Reading Side-Chain Swaps in a Minibinder Against a DUF222 Protein

The surface in question is a largely helical patch on a DUF222 domain-containing protein from Kutzneria sp. CA-103260, formed by the beginning of the chain and a short segment farther along. All structures and changes in binding described here come from computer prediction, with nothing measured at the bench.

The target sequence is: MEPSGAIVDLLLGANVATLTEEQKLTALVLVHRAIASLHHVRLSLLHEVEDTAEIAMAIHEPEQSMVHQKHRSAMLDRLPRMAELLRRGEIDLRRMETVDDRVVHLAKPELVTQVENALVDLAPSLTRTQLARRTTKAVAEADPLGYDQRRLKAQCR

The 66-residue minibinder starts as: SDFVEQARRTFRRLLRLARERGNPKAQRAAESGLRFLDAAIAQGYSESRIREQGDFMISFAEKKLS

Swaps are always in the binder, and each design is built from and compared with the incumbent, the best so far. The first incumbent is the starting design, which cannot be placed reliably on the target.

What does G44V, in a loop of the binder, do? The predicted effect is negative. Valine restricts a backbone that glycine leaves flexible, but neither version has a dependable pose, so contacts offer no explanation.

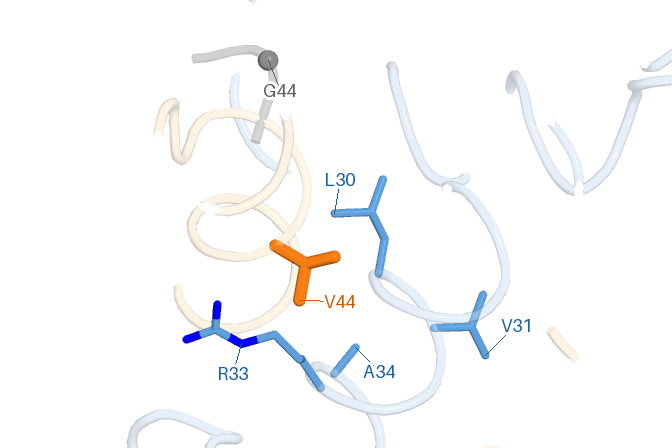
G44V near target L30, V31, R33 and A34, with the old binder laid onto the new pose; in close-ups the old side chain is gray, the new one orange and target residues blue. The close-ups each come from a single predicted structure, whose polar contacts are dashed; the description keeps to bonds found in a majority of the models.

How does F56M in helix 3 fare? It ranks lower. A flexible hydrophobic chain replaces an aromatic ring, and the binder's placement stays too uncertain to say why that matters.

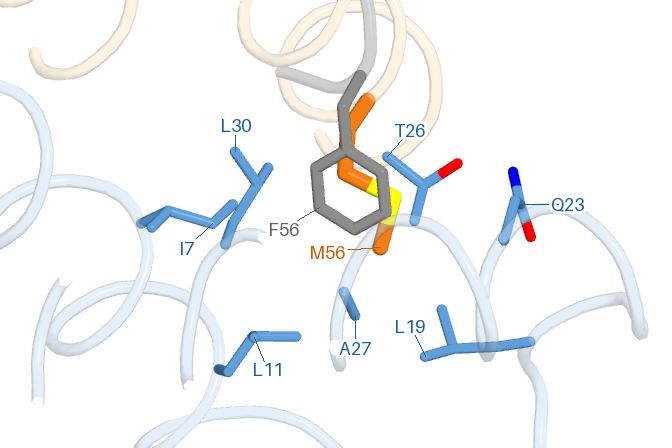
F56M with target I7, L11, L19, Q23, T26, A27 and L30.

What follows from pairing F36V in helix 2 with Y45R in the loop? The design comes out behind in the prediction. It sheds aromatic bulk at both positions and adds a positive charge, but without a trustworthy pose neither swap can be singled out.

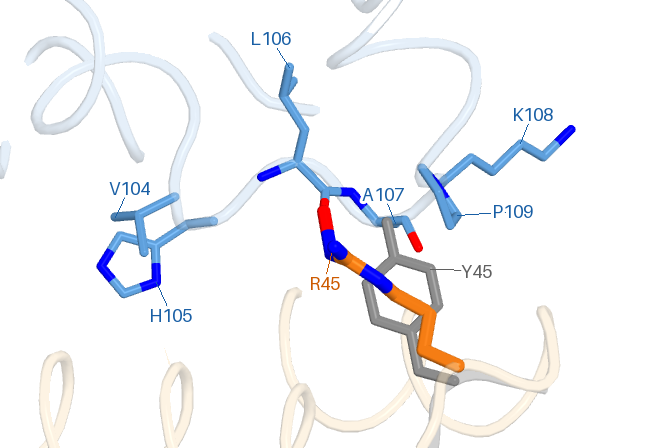
Y45R near target residues V104 to P109, with the old binder laid onto the new pose.

What about R49K and F56L, both in helix 3? This pair ranks lower. Lysine keeps the charge and leucine the hydrophobic character, yet the docking remains unsettled and the cause unclear.

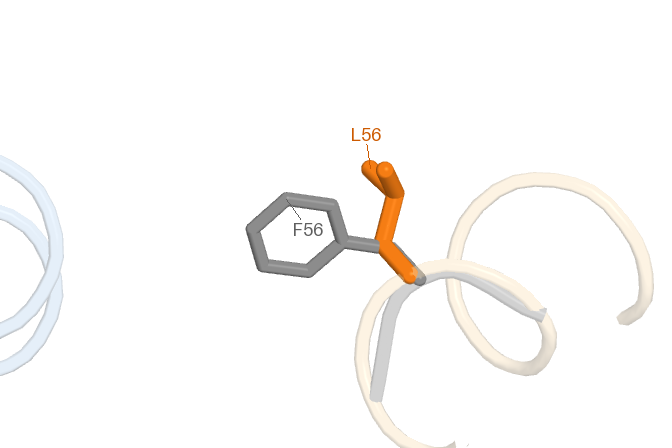
F56L, with the old binder laid onto the new pose and no target residue close enough to draw.

Where do F36Y and Q53I lead? Their predicted effect is negative. The helix 2 ring gains a hydroxyl and helix 3 loses an amide, with no reliable contacts to interpret. The starting design is still the incumbent.

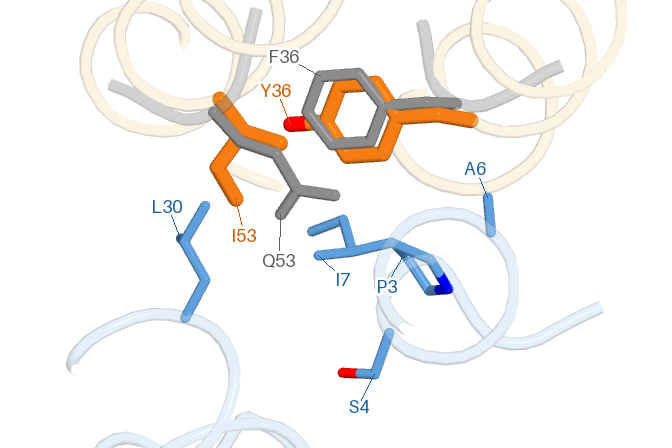
Q53I and F36Y with target P3, S4, A6, I7 and L30.

What happens with Q43E in helix 2? The design ranks higher and becomes the incumbent. A credible pose emerges, in which E43 forms a salt bridge with target R87, rests against target P3 and makes a backbone hydrogen bond to target R88. Glutamate is nearly the same shape as glutamine, so its charge probably drives the gain, despite the like charge of target E2 nearby.

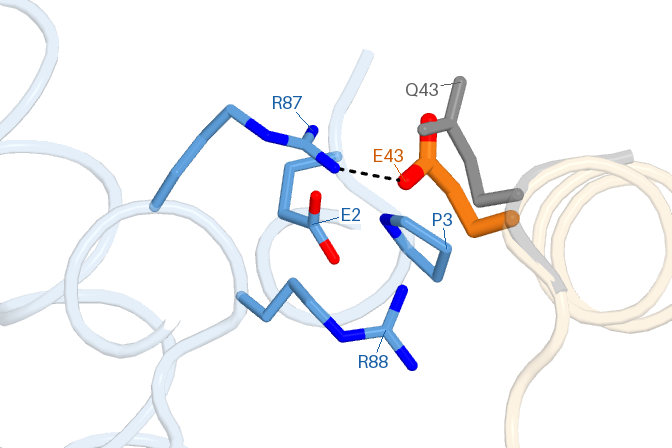
Q43E with target E2, P3, R87 and R88.

How do Y45G in the loop and F60L in helix 3 compare? The modelled interface deteriorates sharply. In the incumbent, Y45 hydrogen-bonds to target E2 and S4 and lies against P3, while F60 covers target L10, A14 and L19. Glycine removes the tyrosine side chain, leucine trims the other patch, and the pose becomes unreliable. Either swap could be responsible.

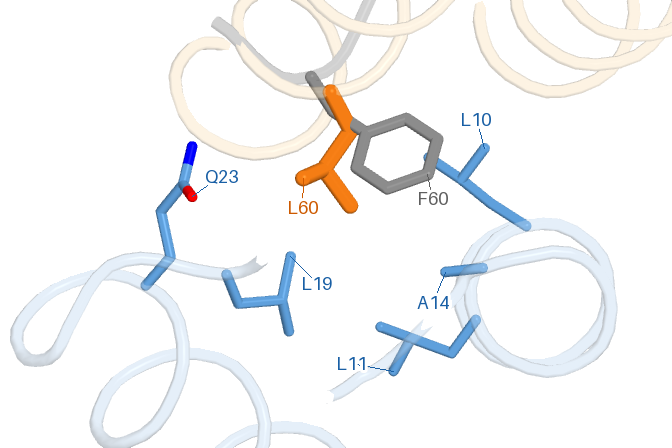
F60L with target L10, L11, A14, L19 and Q23.

What comes of G44K in the loop with K63F in helix 3? The predicted effect is neutral, and the incumbent stays. Position 44 only grazes target R88 as either residue. F63 merely brushes target T18, giving up the lysine's hydrogen bond to that backbone, while binder R49 is no longer close to the like-charged target R88. These changes may be minor, or they may cancel.

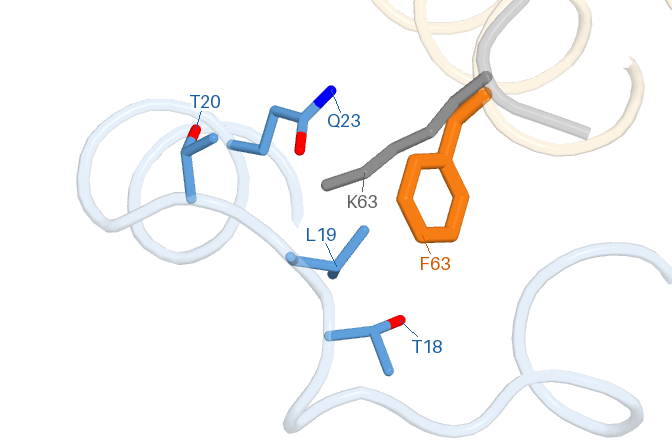
K63F with target T18, L19, T20 and Q23.

What do Q53Y and F60E do to helix 3? The design falls far behind in the prediction, with no dependable pose. Q53 has been hydrogen-bonding to the backbone of target P3 and touching target L30, where tyrosine may be too bulky. E60 puts a charge where phenylalanine meets hydrophobic target L10, A14 and L19, a plausible cost that cannot be separated from the other swap.

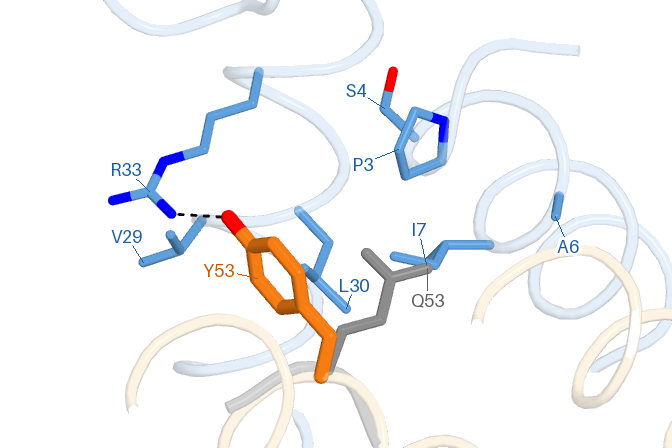
Q53Y with target P3, I7, L30, R33 and neighbouring residues.

How does A40Y in helix 2 turn out? It ranks lower. The alanine sits against target P3, and with tyrosine the placement becomes uncertain. This suggests a close fit with little room for a ring.

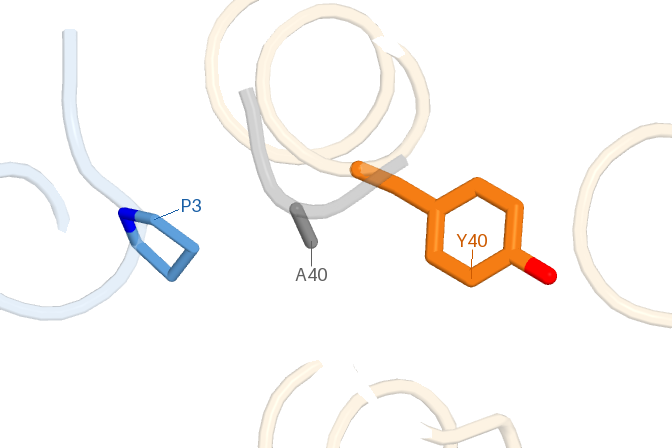
A40Y with target P3.

What is the result of Q53E with F60V? The modelled interface improves, and both swaps enter the incumbent. E53 gives up the hydrogen bond to target P3 but forms a salt bridge with target R33, touching I7 as well as L30. V60 keeps only target L10 from the phenylalanine's contacts.

Elsewhere, binder S32 and R35 engage target D9, and binder F36 reaches target I7. Binder F56 loses I7, and Y45 loses its hydrogen bond to target E2. The new charge pairing is a reasonable explanation, though neither swap is tested alone.

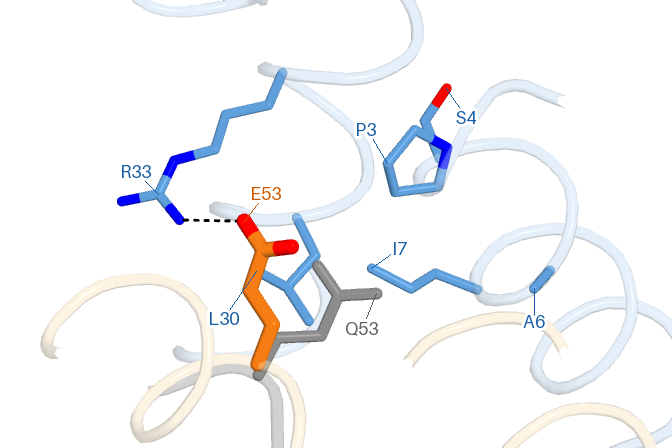
Q53E with target P3, S4, A6, I7, L30 and R33.

What about R49F with K63Q, both in helix 3? The predicted effect is strongly negative, and the pose is no longer credible. Although it lies near the like-charged target R33, R49 has a salt bridge to target E90 and a hydrogen bond to the backbone of target R88. Phenylalanine's side chain can supply neither. K63 hydrogen-bonds to target Q23 and the T18 backbone, which glutamine could also do, so R49F is the likelier cause.

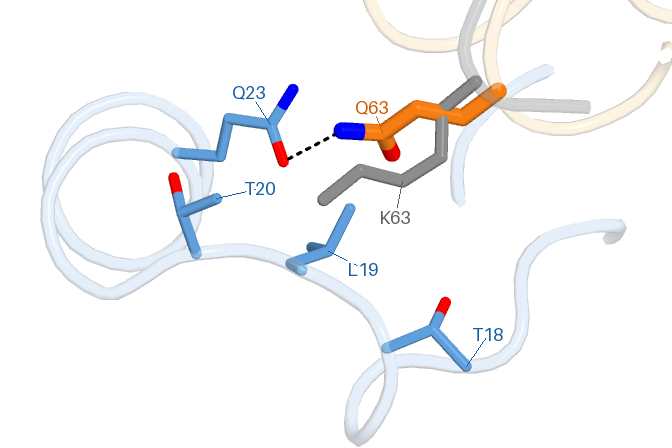
K63Q with target T18, L19, T20 and Q23.

How does F36L in helix 2 compare? It ranks much lower. Leucine still meets target P3 and I7, but binder A40 loses P3 and binder M57 loses target A6 and I7, while Y45 picks up target R88. The phenylalanine ring may hold the helices in a position that lets its neighbours fit closely.

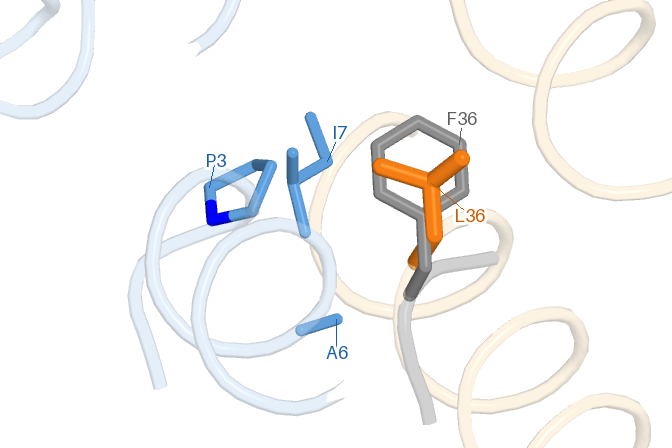
F36L with target P3, A6 and I7.

What follows from E43Q in helix 2 and R49E in helix 3? The design comes out far behind in the prediction and cannot be placed reliably. E43 by now bridges to both target R87 and R88, and glutamine removes the charge for that. R49E turns a partner of target E90 into a like charge. Both probably hurt, in unknown shares.

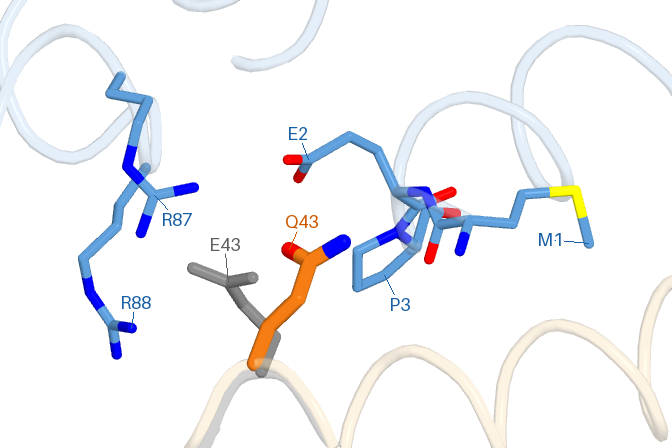
E43Q with target M1, E2, P3, R87 and R88, the variant laid onto the earlier design's pose.

Where do R35K in helix 2 and M57W in helix 3 lead? The modelled interface deteriorates severely, leaving no trustworthy pose. R35 touches target M1 and pairs with target D9; lysine keeps the charge but has less reach. M57 fits among target A6, I7 and L10, where rigid tryptophan may be too large. The pairing leaves the cause open.

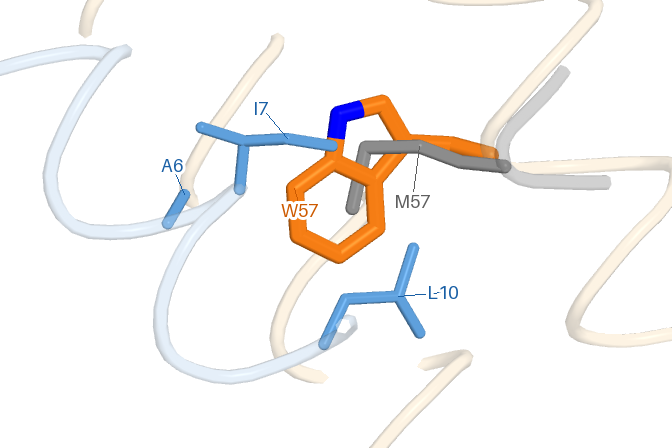
M57W with target A6, I7 and L10.

What do K63Q and K64M, late in helix 3, do together? The design ranks much higher and becomes the incumbent. Q63 keeps the hydrogen bonds to target Q23 and the T18 backbone. M64 loses the lysine's hydrogen bond to the backbone of target G13 but stays against target A14.

No new contact accounts for the gain. Uncharged side chains may cost less to shield from water here, though neither swap can be credited alone. The result also supports R49F as the main problem in the earlier design containing K63Q.

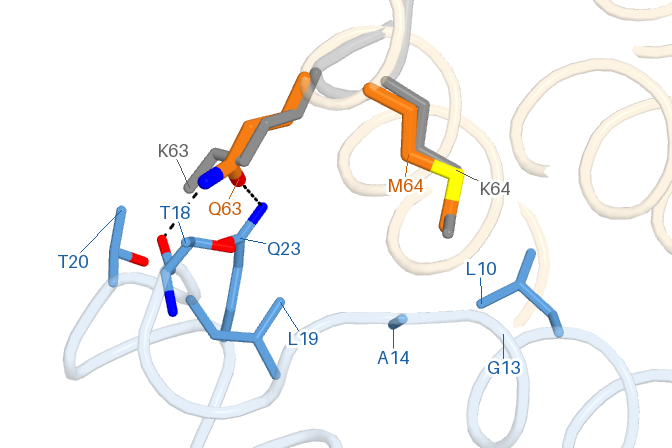
K63Q and K64M with target L10, G13, A14, T18, L19, T20 and Q23.

How do E53S and M57L in helix 3 fare? Their predicted effect is strongly negative. Serine loses the salt bridge to target R33 and only skims target I7 and L30. Leucine retains target I7 and L10 but loses A6. Binder S32 gains contact with target L10, while binder R49 comes near the like-charged target R88. The shorter side chains seem to cost both charge pairing and close fit, in proportions that cannot be separated.

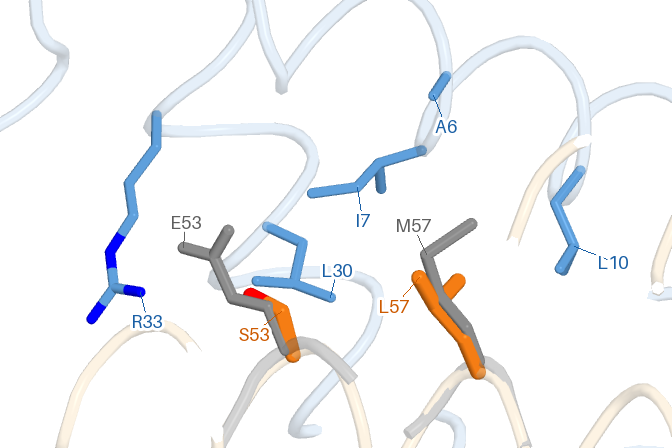
M57L and E53S with target A6, I7, L10, L30 and R33.

The best design overall carries Q43E, Q53E, F60V, K63Q and K64M. It ranks far higher than the start, and its interface is predicted with confidence.

Its sequence is: SDFVEQARRTFRRLLRLARERGNPKAQRAAESGLRFLDAAIAEGYSESRIREEGDFMISVAEQMLS

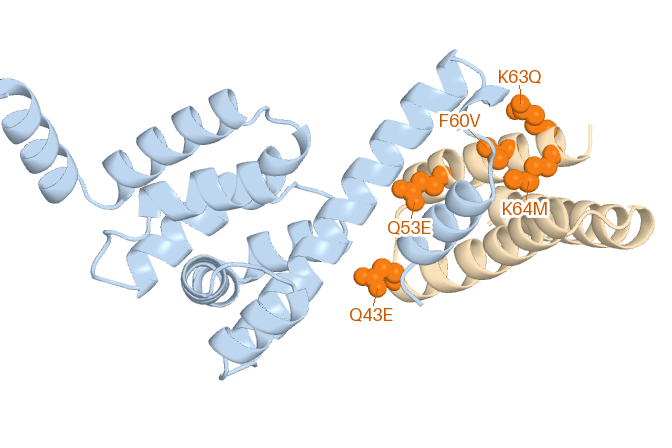
The final complex, with the target pale blue, the binder pale orange and side chains that differ from the start as orange spheres.

For this target, the predictions favor a closely fitted hydrophobic centre on binder helices 2 and 3. Phenylalanine at 36 covers target P3 and I7, a small residue at 40 sits against P3, and methionine at 57 meets target A6, I7 and L10. Binder F56 spans target L11, Q23, T26, A27 and L30, while Y45 adds to the cover on P3 and valine suffices at 60 alongside E53.

Around that centre, the predictions favor complementary charges: glutamate at 43 for target R87 and R88, glutamate at 53 for target R33, and arginines at 49 and 35 for target E90 and D9. Near target A14, T18 and Q23, they prefer the uncharged pair of a hydrogen-bonding Q63 and a hydrophobic M64.

The clearest things to avoid, each predicted from a lone swap, are leucine at 36, a bulky ring at 40 and glutamine in place of glutamate at 43. Paired swaps add less certain warnings against removing Y45, R49 or E53, replacing M57, or putting a negative charge at 60.